# A helical minibinder against a fungal BAH domain-containing protein

The target was a BAH domain-containing protein from fungi, with the sequence: MADAETCELSASHPPKPAATKSFTALLPEIKHQLIHLRHDHDKHEPEYFQDVAALSDVDLTAFDSDDIVAVRAGKVAYGVLIFGKVRLGKSNGGYIFVRWFVGGDDLDGDGVVEASEGEVEYKFHSFYTEDRHDAKPGERKYRAIMGEADELFFFSE

The starting design was a 65-residue minibinder: RLLTEEDIREDLPALERAILKWMLYIYKSNPGMSPEELREYFLGQFTSPEQREAFLRAWRRYFEQ

Predicted structure:
């Protein structure tokens, strides 16, 4: 468990095997957490997920590691933070930003070197959600679904 | 009756718990899906033997007991 420290992120790049392996290992948790996040937000602010409101939970989560279009990684104590831009293939051009952690002693800044299974820890962290305090009437204030032009950045858990 | 989120034991392995939670959301969202259809859907989701075995343990716990 790391404190909320900032780290420098790599430039955006396609996923490498360590990112796809860790994402795949976490995929059941990621899918569960995405469905939970939508259900929770829909109770009080359905605008967060309005871009995918027509998708069933099955279609919302119809992705895997082949849908990661970009990653950025940052070294932290005892591991690497990975930020991923993931295409929602059933959406009309929608993406999610996902943050997760790969723990281990032999990692480099891209999440990187295959360690033995006994030495590697994977943890899901969060999705990016947006609440724009400066939104004007008619402008979008809440979103959890990113667009193709949106670039990855650091966000907190 | 069907297992609810409240019935998922905290002492289960993390992967099995995640799969159970995911499965319950899918089943709740798709009330016309039979248990057999749900099982086939989830068997198609896993490429890892570890994930498939975790799913099968979760399935036995939920649908066969």
């Amino acid at each position: 468990m790391a404190d909320a420290e900032t780290c420098e992120l790599s430039a955006s790049h396609p996923p490498k095997p360590a990112a796809t392996k860790s994402f795949t290992a976490l995929l059941p948790e990621i899918k569960h957490q995405l469905i939970h996040l939508r259900h929770d937000h829909d109770k009080h602010e359905p605008e967060y997920f309005q871009d995918v409101a027509a998708l069933s939970d099955v279609d919302l989560t119809a992705f895997d590691s082949d849908d990661i279009v970009a990653v950025r990684a940052g070294k932290v104590a005892y591991g690497v933070l990975i930020f991923g831009k993931v295409r929602l293939g059933k959406s009309n051009g929608g993406y999610i930003f996902v943050r997760w952690f790969v723990g281990g002693d032999d990692l480099d800044g891209d999440g990187v070197v295959e360690a033995s299974e006994g030495e590697v820890e994977y943890k899901f962290h969060s999705f990016y959600t947006e609440d724009r305090h400066d939104a004007k009437p008619g402008e979008r204030k809440y979103r959890a679904i990113m667009g193709e032009a949106d670039e990855l950045f650091f966000f907190s858990e | 009756r069907l297992l609810t989120e409240e019935d998922i034991r905290e002492d289960l392995p993390a992967l099995e718990r995640a799969i159970l939670k995911w499965m319950l959301y899918i089943y709740k969202s798709n009330p016309g899906m039979s248990p057999e259809e749900l099982r086939e859907y989830f068997l198609g989701q896993f490429t890892s033997p570890e994930q498939r075995e975790a799913f099968l343990r979760a399935w036995r716990r939920y649908f066969e007991q």

All structures and changes in binding described here were computed, and none was checked by experiment.

The binder laid its first helix against a largely helical surface of the target. Binder residues L15, A18, I19 and W22 gathered around target P28, while K21, W22 and Y25 met target H32. Further along, binder I26 lay against target I35, D57 and V58, and binder S29 hydrogen-bonded to that same D57. From the second helix, Y41 touched target V58, and from the third, Q51 hydrogen-bonded to the backbone of target T24. Binder E50 lay near a like charge, target E117.

Each variant carried replacements in the template, meaning the best binder design up to that point.

1. Y25D, in the first helix, made predicted binding much stronger. The tyrosine had spread across target H32, I35, H36 and H39, with a hydrogen bond to H36. The aspartate kept the I35 contact and hydrogen-bonded to H32 instead, while binder L15 lost touch with target P28. A well-placed carboxylate beside histidine may have been worth more than broad aromatic contact. This variant became the template.

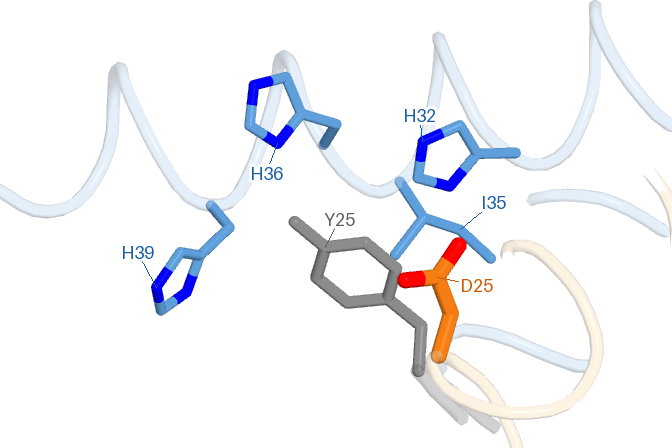
Y25D beside target H32, I35, H36 and H39, with the old side chain gray, the new one orange and target residues blue. In every panel, a dashed line is a polar contact in that particular model; the discussion ignores those that don't recur across predictions.

2. I26E/N30A was predicted to be strongly deleterious. In the first helix, I26 had rested on target D57 and V58, and N30, in the following loop, had grazed V58. The variant could not be placed reliably. A negative charge beside target D57 was a plausible cause, although the two replacements were not separated.

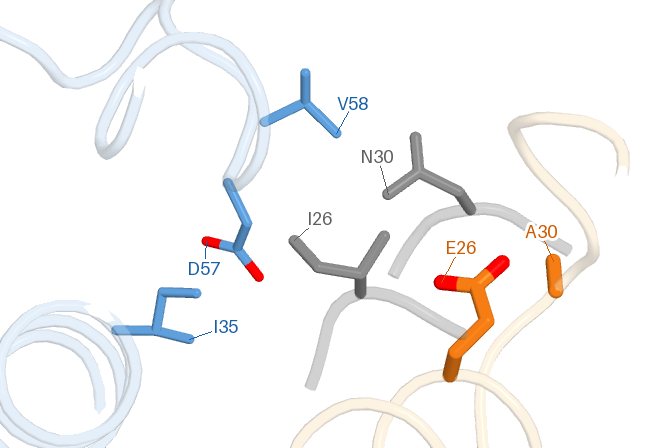
I26E/N30A superimposed on the template's pose, near target I35, D57 and V58.

3. With W22D/N30V, the design was far less likely to bind, by the model. W22, in the first helix, had spanned target P28, K31 and H32, and no dependable arrangement emerged for the variant. Losing the broad indole ring probably mattered more than altering the peripheral N30, but neither change was tested alone.

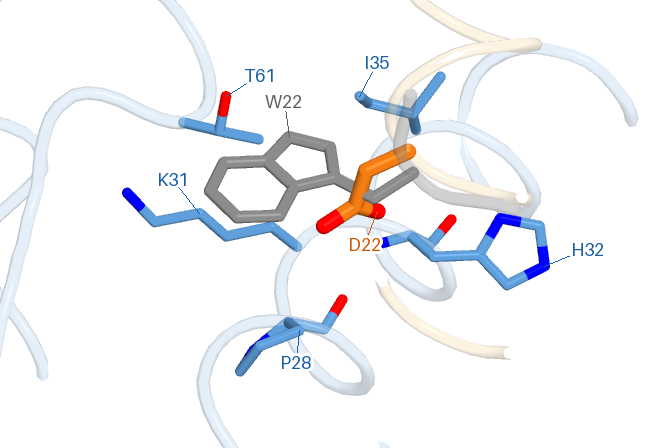
W22D superimposed on the template's pose, among target P28, K31, H32, I35 and T61.

4. A18L/I26L, both in the first helix, was expected to hurt greatly. The small A18 had fitted against target P28 and E29, and I26 against target D57 and V58. The binding geometry now became uncertain. Leucine may have been too bulky at the first site, wrongly shaped at the second, or both.

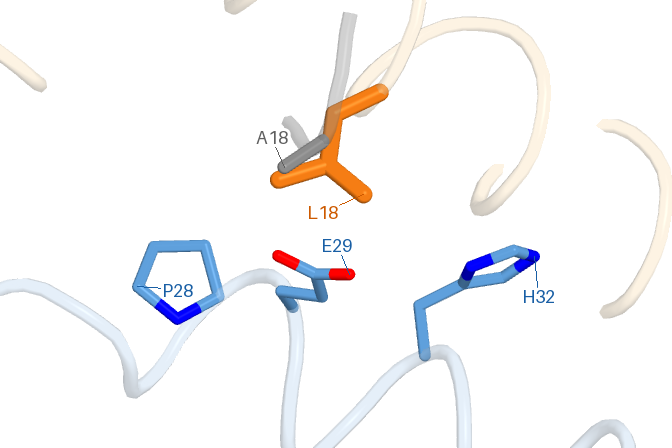
A18L beside target P28, E29 and H32.

5. D25L left predicted binding much weaker. Leucine touched target H32, I35 and H36 but could not supply the aspartate's hydrogen bond to H32. Elsewhere, binder E5 and I26 gained contact with target H32 and I35 respectively, and binder S29 lost its packing against target D57. Added nonpolar contact apparently did not make up for the polar pairing.

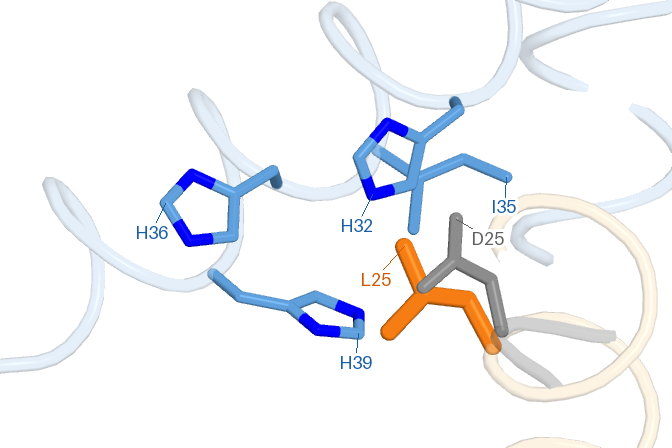
D25L with target H32, I35, H36 and H39.

6. K21L, in the first helix, was predicted to be neutral. Leucine leaned on target H32 as lysine had, suggesting that this contact relied on the hydrocarbon part of the side chain more than on its charge. The template kept K21.

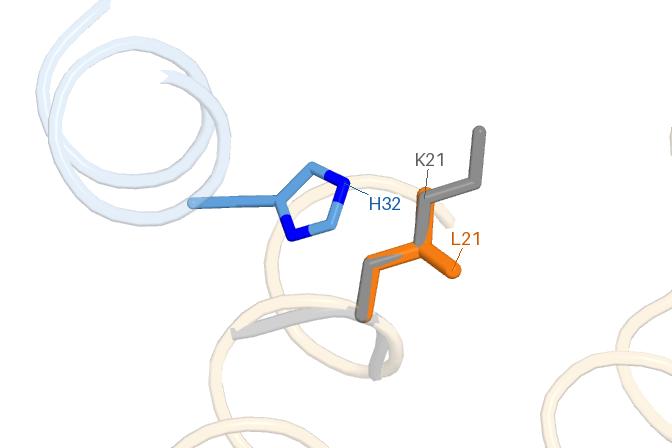
K21L next to target H32.

7. For D25E/F46N, predicted binding was much weaker. Glutamate retained the charge and touched target H32 and I35, but the hydrogen bond was gone. In a binder loop, F46 had only brushed target P28, whereas N46 met and hydrogen-bonded to target D64. The extra methylene at position 25 may have misplaced the carboxylate, though a cost from removing the phenylalanine could not be excluded.

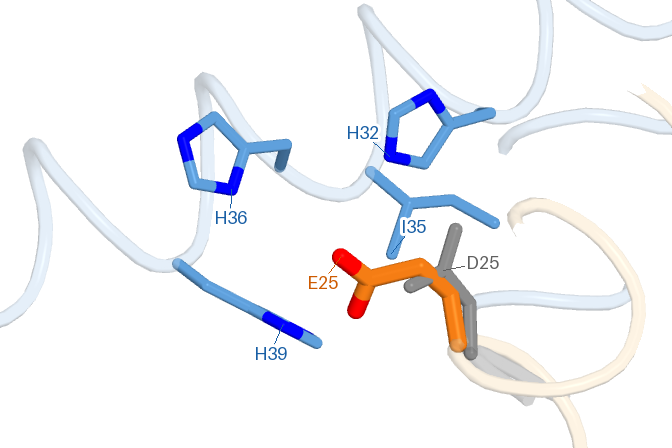
D25E with target H32, I35, H36 and H39.

8. K21M left predicted binding essentially unchanged and was not adopted. Methionine, another long side chain, preserved the contact with target H32, again suggesting that the lysine's charge was dispensable.

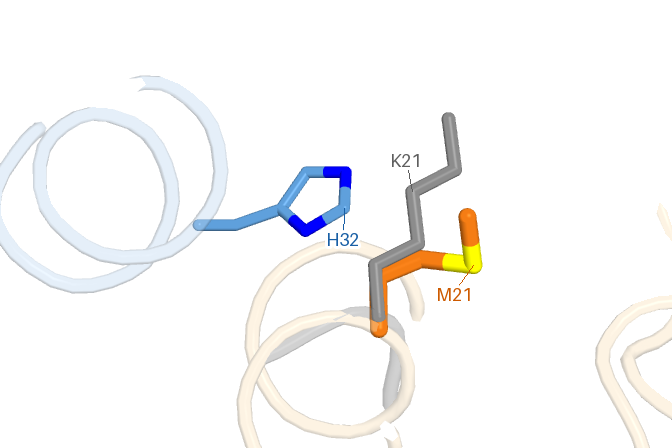
K21M next to target H32.

9. K21L/D25S was predicted to be deleterious. Serine kept both the hydrogen bond to target H32 and the contact with target I35. Binder L21 added a backbone hydrogen bond to H32, and binder I26 reached I35, so the contacts alone did not explain the decline. Because K21L had been neutral, the likelier cause was the loss of the aspartate's charge, which can reinforce a hydrogen bond to histidine.

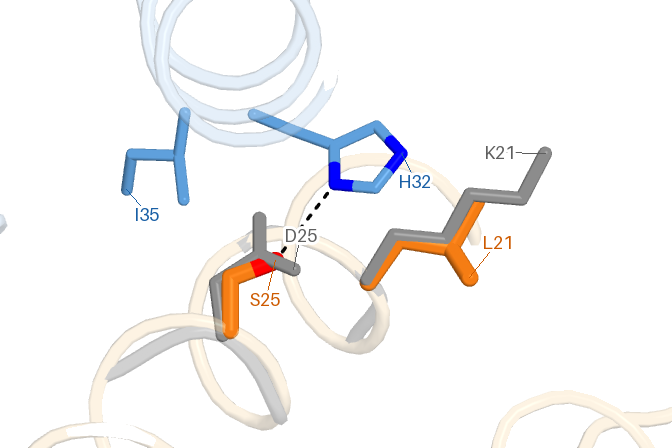
K21L/D25S beside target H32 and I35.

10. L20A/K21L gave stronger predicted binding. Position 20, in the first helix, made no lasting contact with the target as either leucine or alanine, and position 21 stayed against target H32. Since K21L alone had been neutral, the gain seemed to require L20A, by itself or in combination, for reasons the contacts did not reveal. Both replacements joined D25 in the new template.

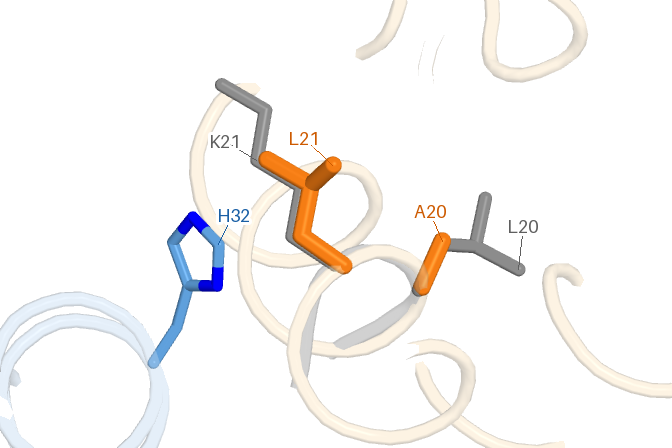
L20A/K21L near target H32.

11. A18S/W22D made the design much less likely to bind, by the model. A18 had covered target P28 and E29, and W22 target P28 and K31, but the variant found no convincing placement. As in variant 3, removing the tryptophan accompanied a large loss, consistent with a need for nonpolar cover over the proline, though again a second replacement was present.

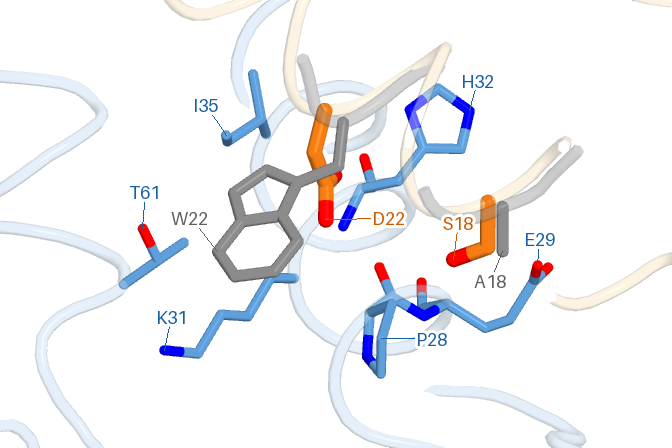
A18S/W22D superimposed on the template's pose, with target P28, E29, K31, H32, I35 and T61.

12. L21V was expected to hurt substantially. Valine still touched target H32, so no lost contact accounted for the result. Unlike lysine, leucine and methionine, valine is short and branched at the β-carbon, which may have destabilized the helix or worsened the fit against the histidine.

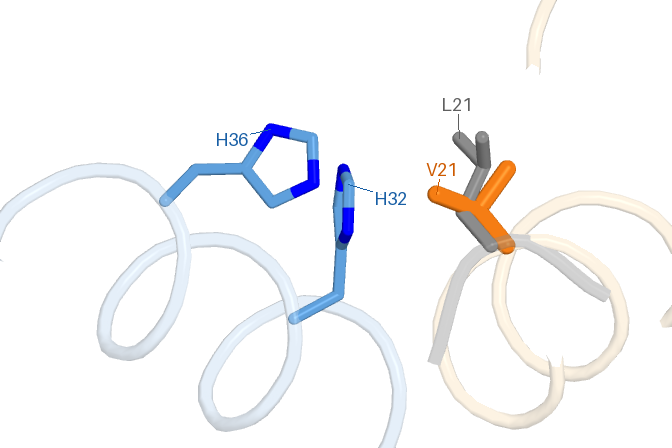
L21V beside target H32 and H36.

13. A58V, in the binder's third helix, was predicted to be neutral. Neither side chain engaged the target consistently, and the template retained alanine.

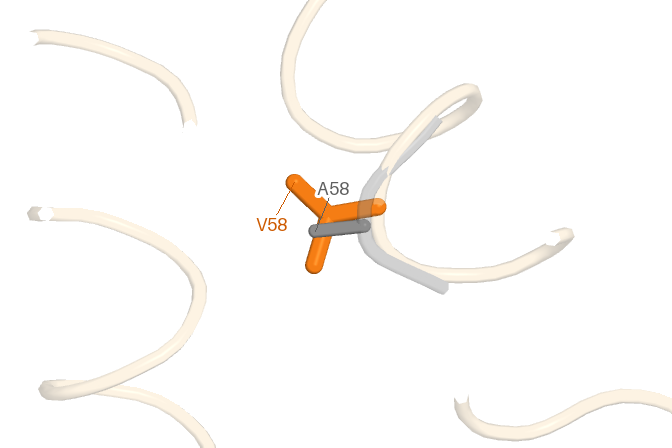
A58V in the binder, with no target residue near enough to be shown.

14. After I26R, predicted binding was far weaker. Isoleucine had rested on target D57 and V58, and although arginine could in principle pair with that aspartate, no reliable complex was obtained. Together with variants 2 and 4, this suggested a site sensitive to both nonpolar character and shape.

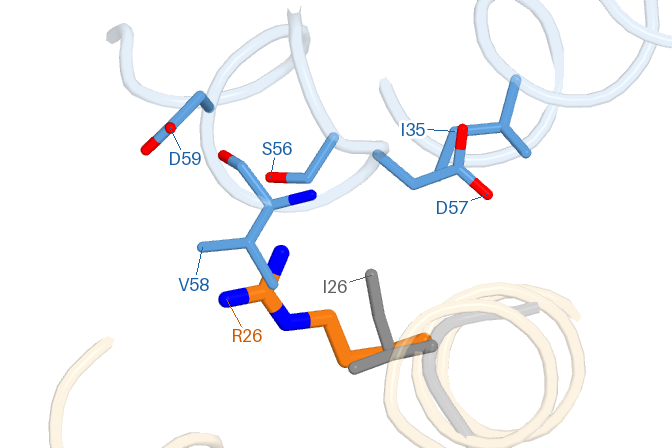
I26R superimposed on the template's pose, near target I35, S56, D57, V58 and D59.

15. L2W/N30E, both in loops, was expected neither to help nor to hurt. Position 2 formed no persistent target contact before or after. E30 settled against target V58, which the asparagine had only skimmed, but this contact at the rim brought no evident net gain. The template was unchanged.

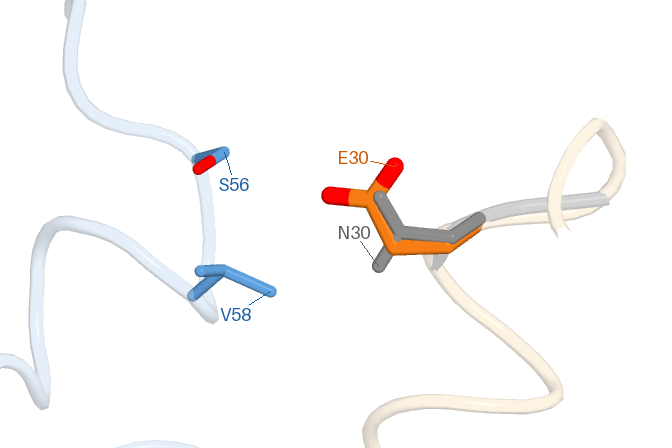
N30E beside target S56 and V58.

16. A18V/Y41K was predicted to be severely deleterious. It enlarged the alanine facing target P28 and E29 and put a charge in the second helix, where tyrosine had covered target V58. The model could no longer position the binder with confidence. Crowding at one site or lost aromatic contact at the other could each have been responsible.

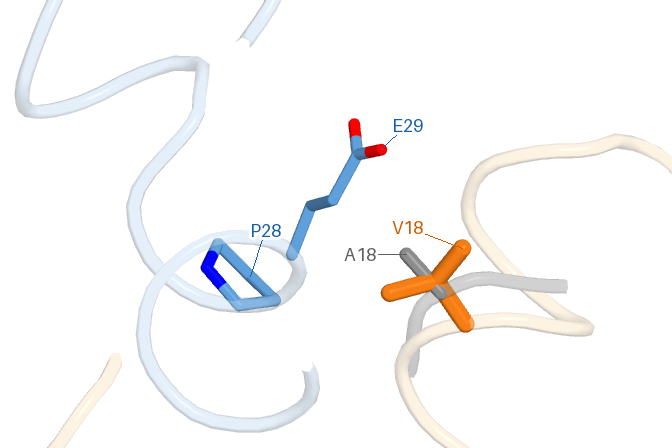
A18V against target P28 and E29.

17. E5S/D25Y weakened predicted binding. The restored tyrosine lay across target H32, I35 and H36, and binder I26 regained target I35, but the hydrogen bond to H32 disappeared. In the binder's opening loop, serine gave up the marginal contact of E5 with target H32 and H36. The result agreed with the preference for aspartate in variant 1, although E5S was not isolated.

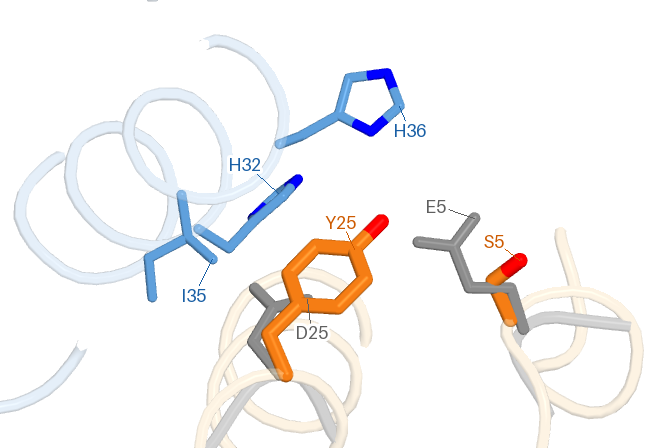
E5S/D25Y with target H32, I35 and H36.

18. Q51M, in the third helix, was expected to hurt. Glutamine had hydrogen-bonded to the backbone of target T24, whereas methionine lay against target P28. The new nonpolar contact seemed a poor exchange for a directional bond, and the template kept Q51.

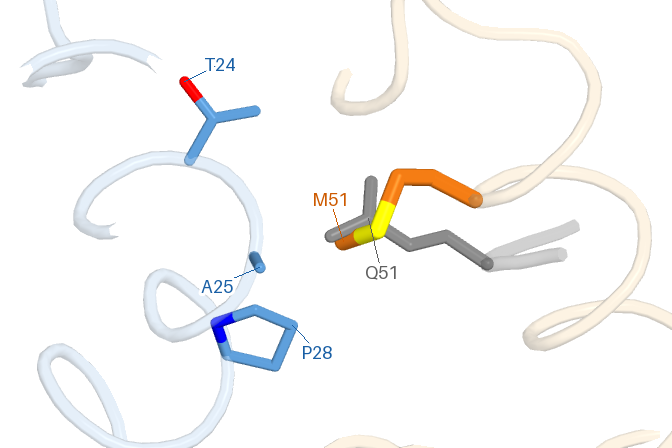
Q51M near target T24, A25 and P28.

The best design overall was variant 10, carrying L20A/K21L/Y25D relative to the start. Its interface was modelled with confidence, and its predicted binding was much stronger than that of the starting design.

Its sequence was: RLLTEEDIREDLPALERAIALWMLDIYKSNPGMSPEELREYFLGQFTSPEQREAFLRAWRRYFEQ

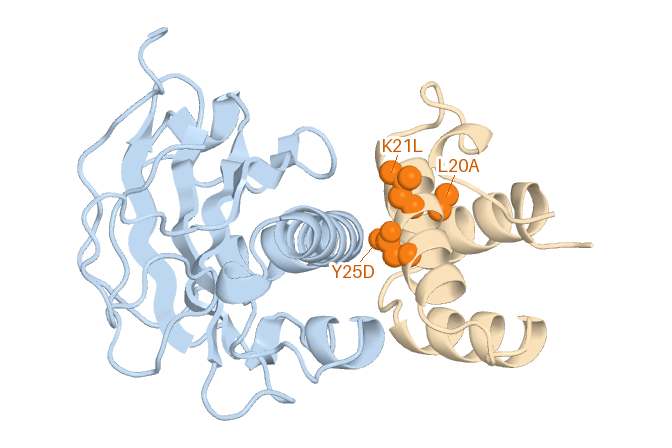
The final complex, with the target pale blue, the binder pale orange and the side chains from L20A/K21L/Y25D as orange spheres.

The predictions favored a binder whose first helix carried most of the interface. The clearest preference was for aspartate at position 25, hydrogen-bonded to target H32 and touching target I35. Designs with tyrosine, leucine, glutamate or serine there all fared worse. Around target P28, the favored arrangement was a small A18, a nonpolar I19 and a broad aromatic W22, while I26 and Y41 covered target V58. The evidence for binder positions 18, 22 and 41 came only from paired replacements, and I19 was never varied. Position 21 accepted lysine, leucine or methionine against target H32, and the best combination placed leucine beside A20. Polar side chains held the edges, with Q51 bonded to the backbone of target T24 and the unvaried S29 bonded to target D57.

The predictions argued against valine at binder position 21, charge at 26 and methionine at 51 and, less directly, against enlarging A18 or removing the rings of W22 and Y41. Extra contact was not rewarded when it came at the expense of the hydrogen bonds made by D25 or Q51.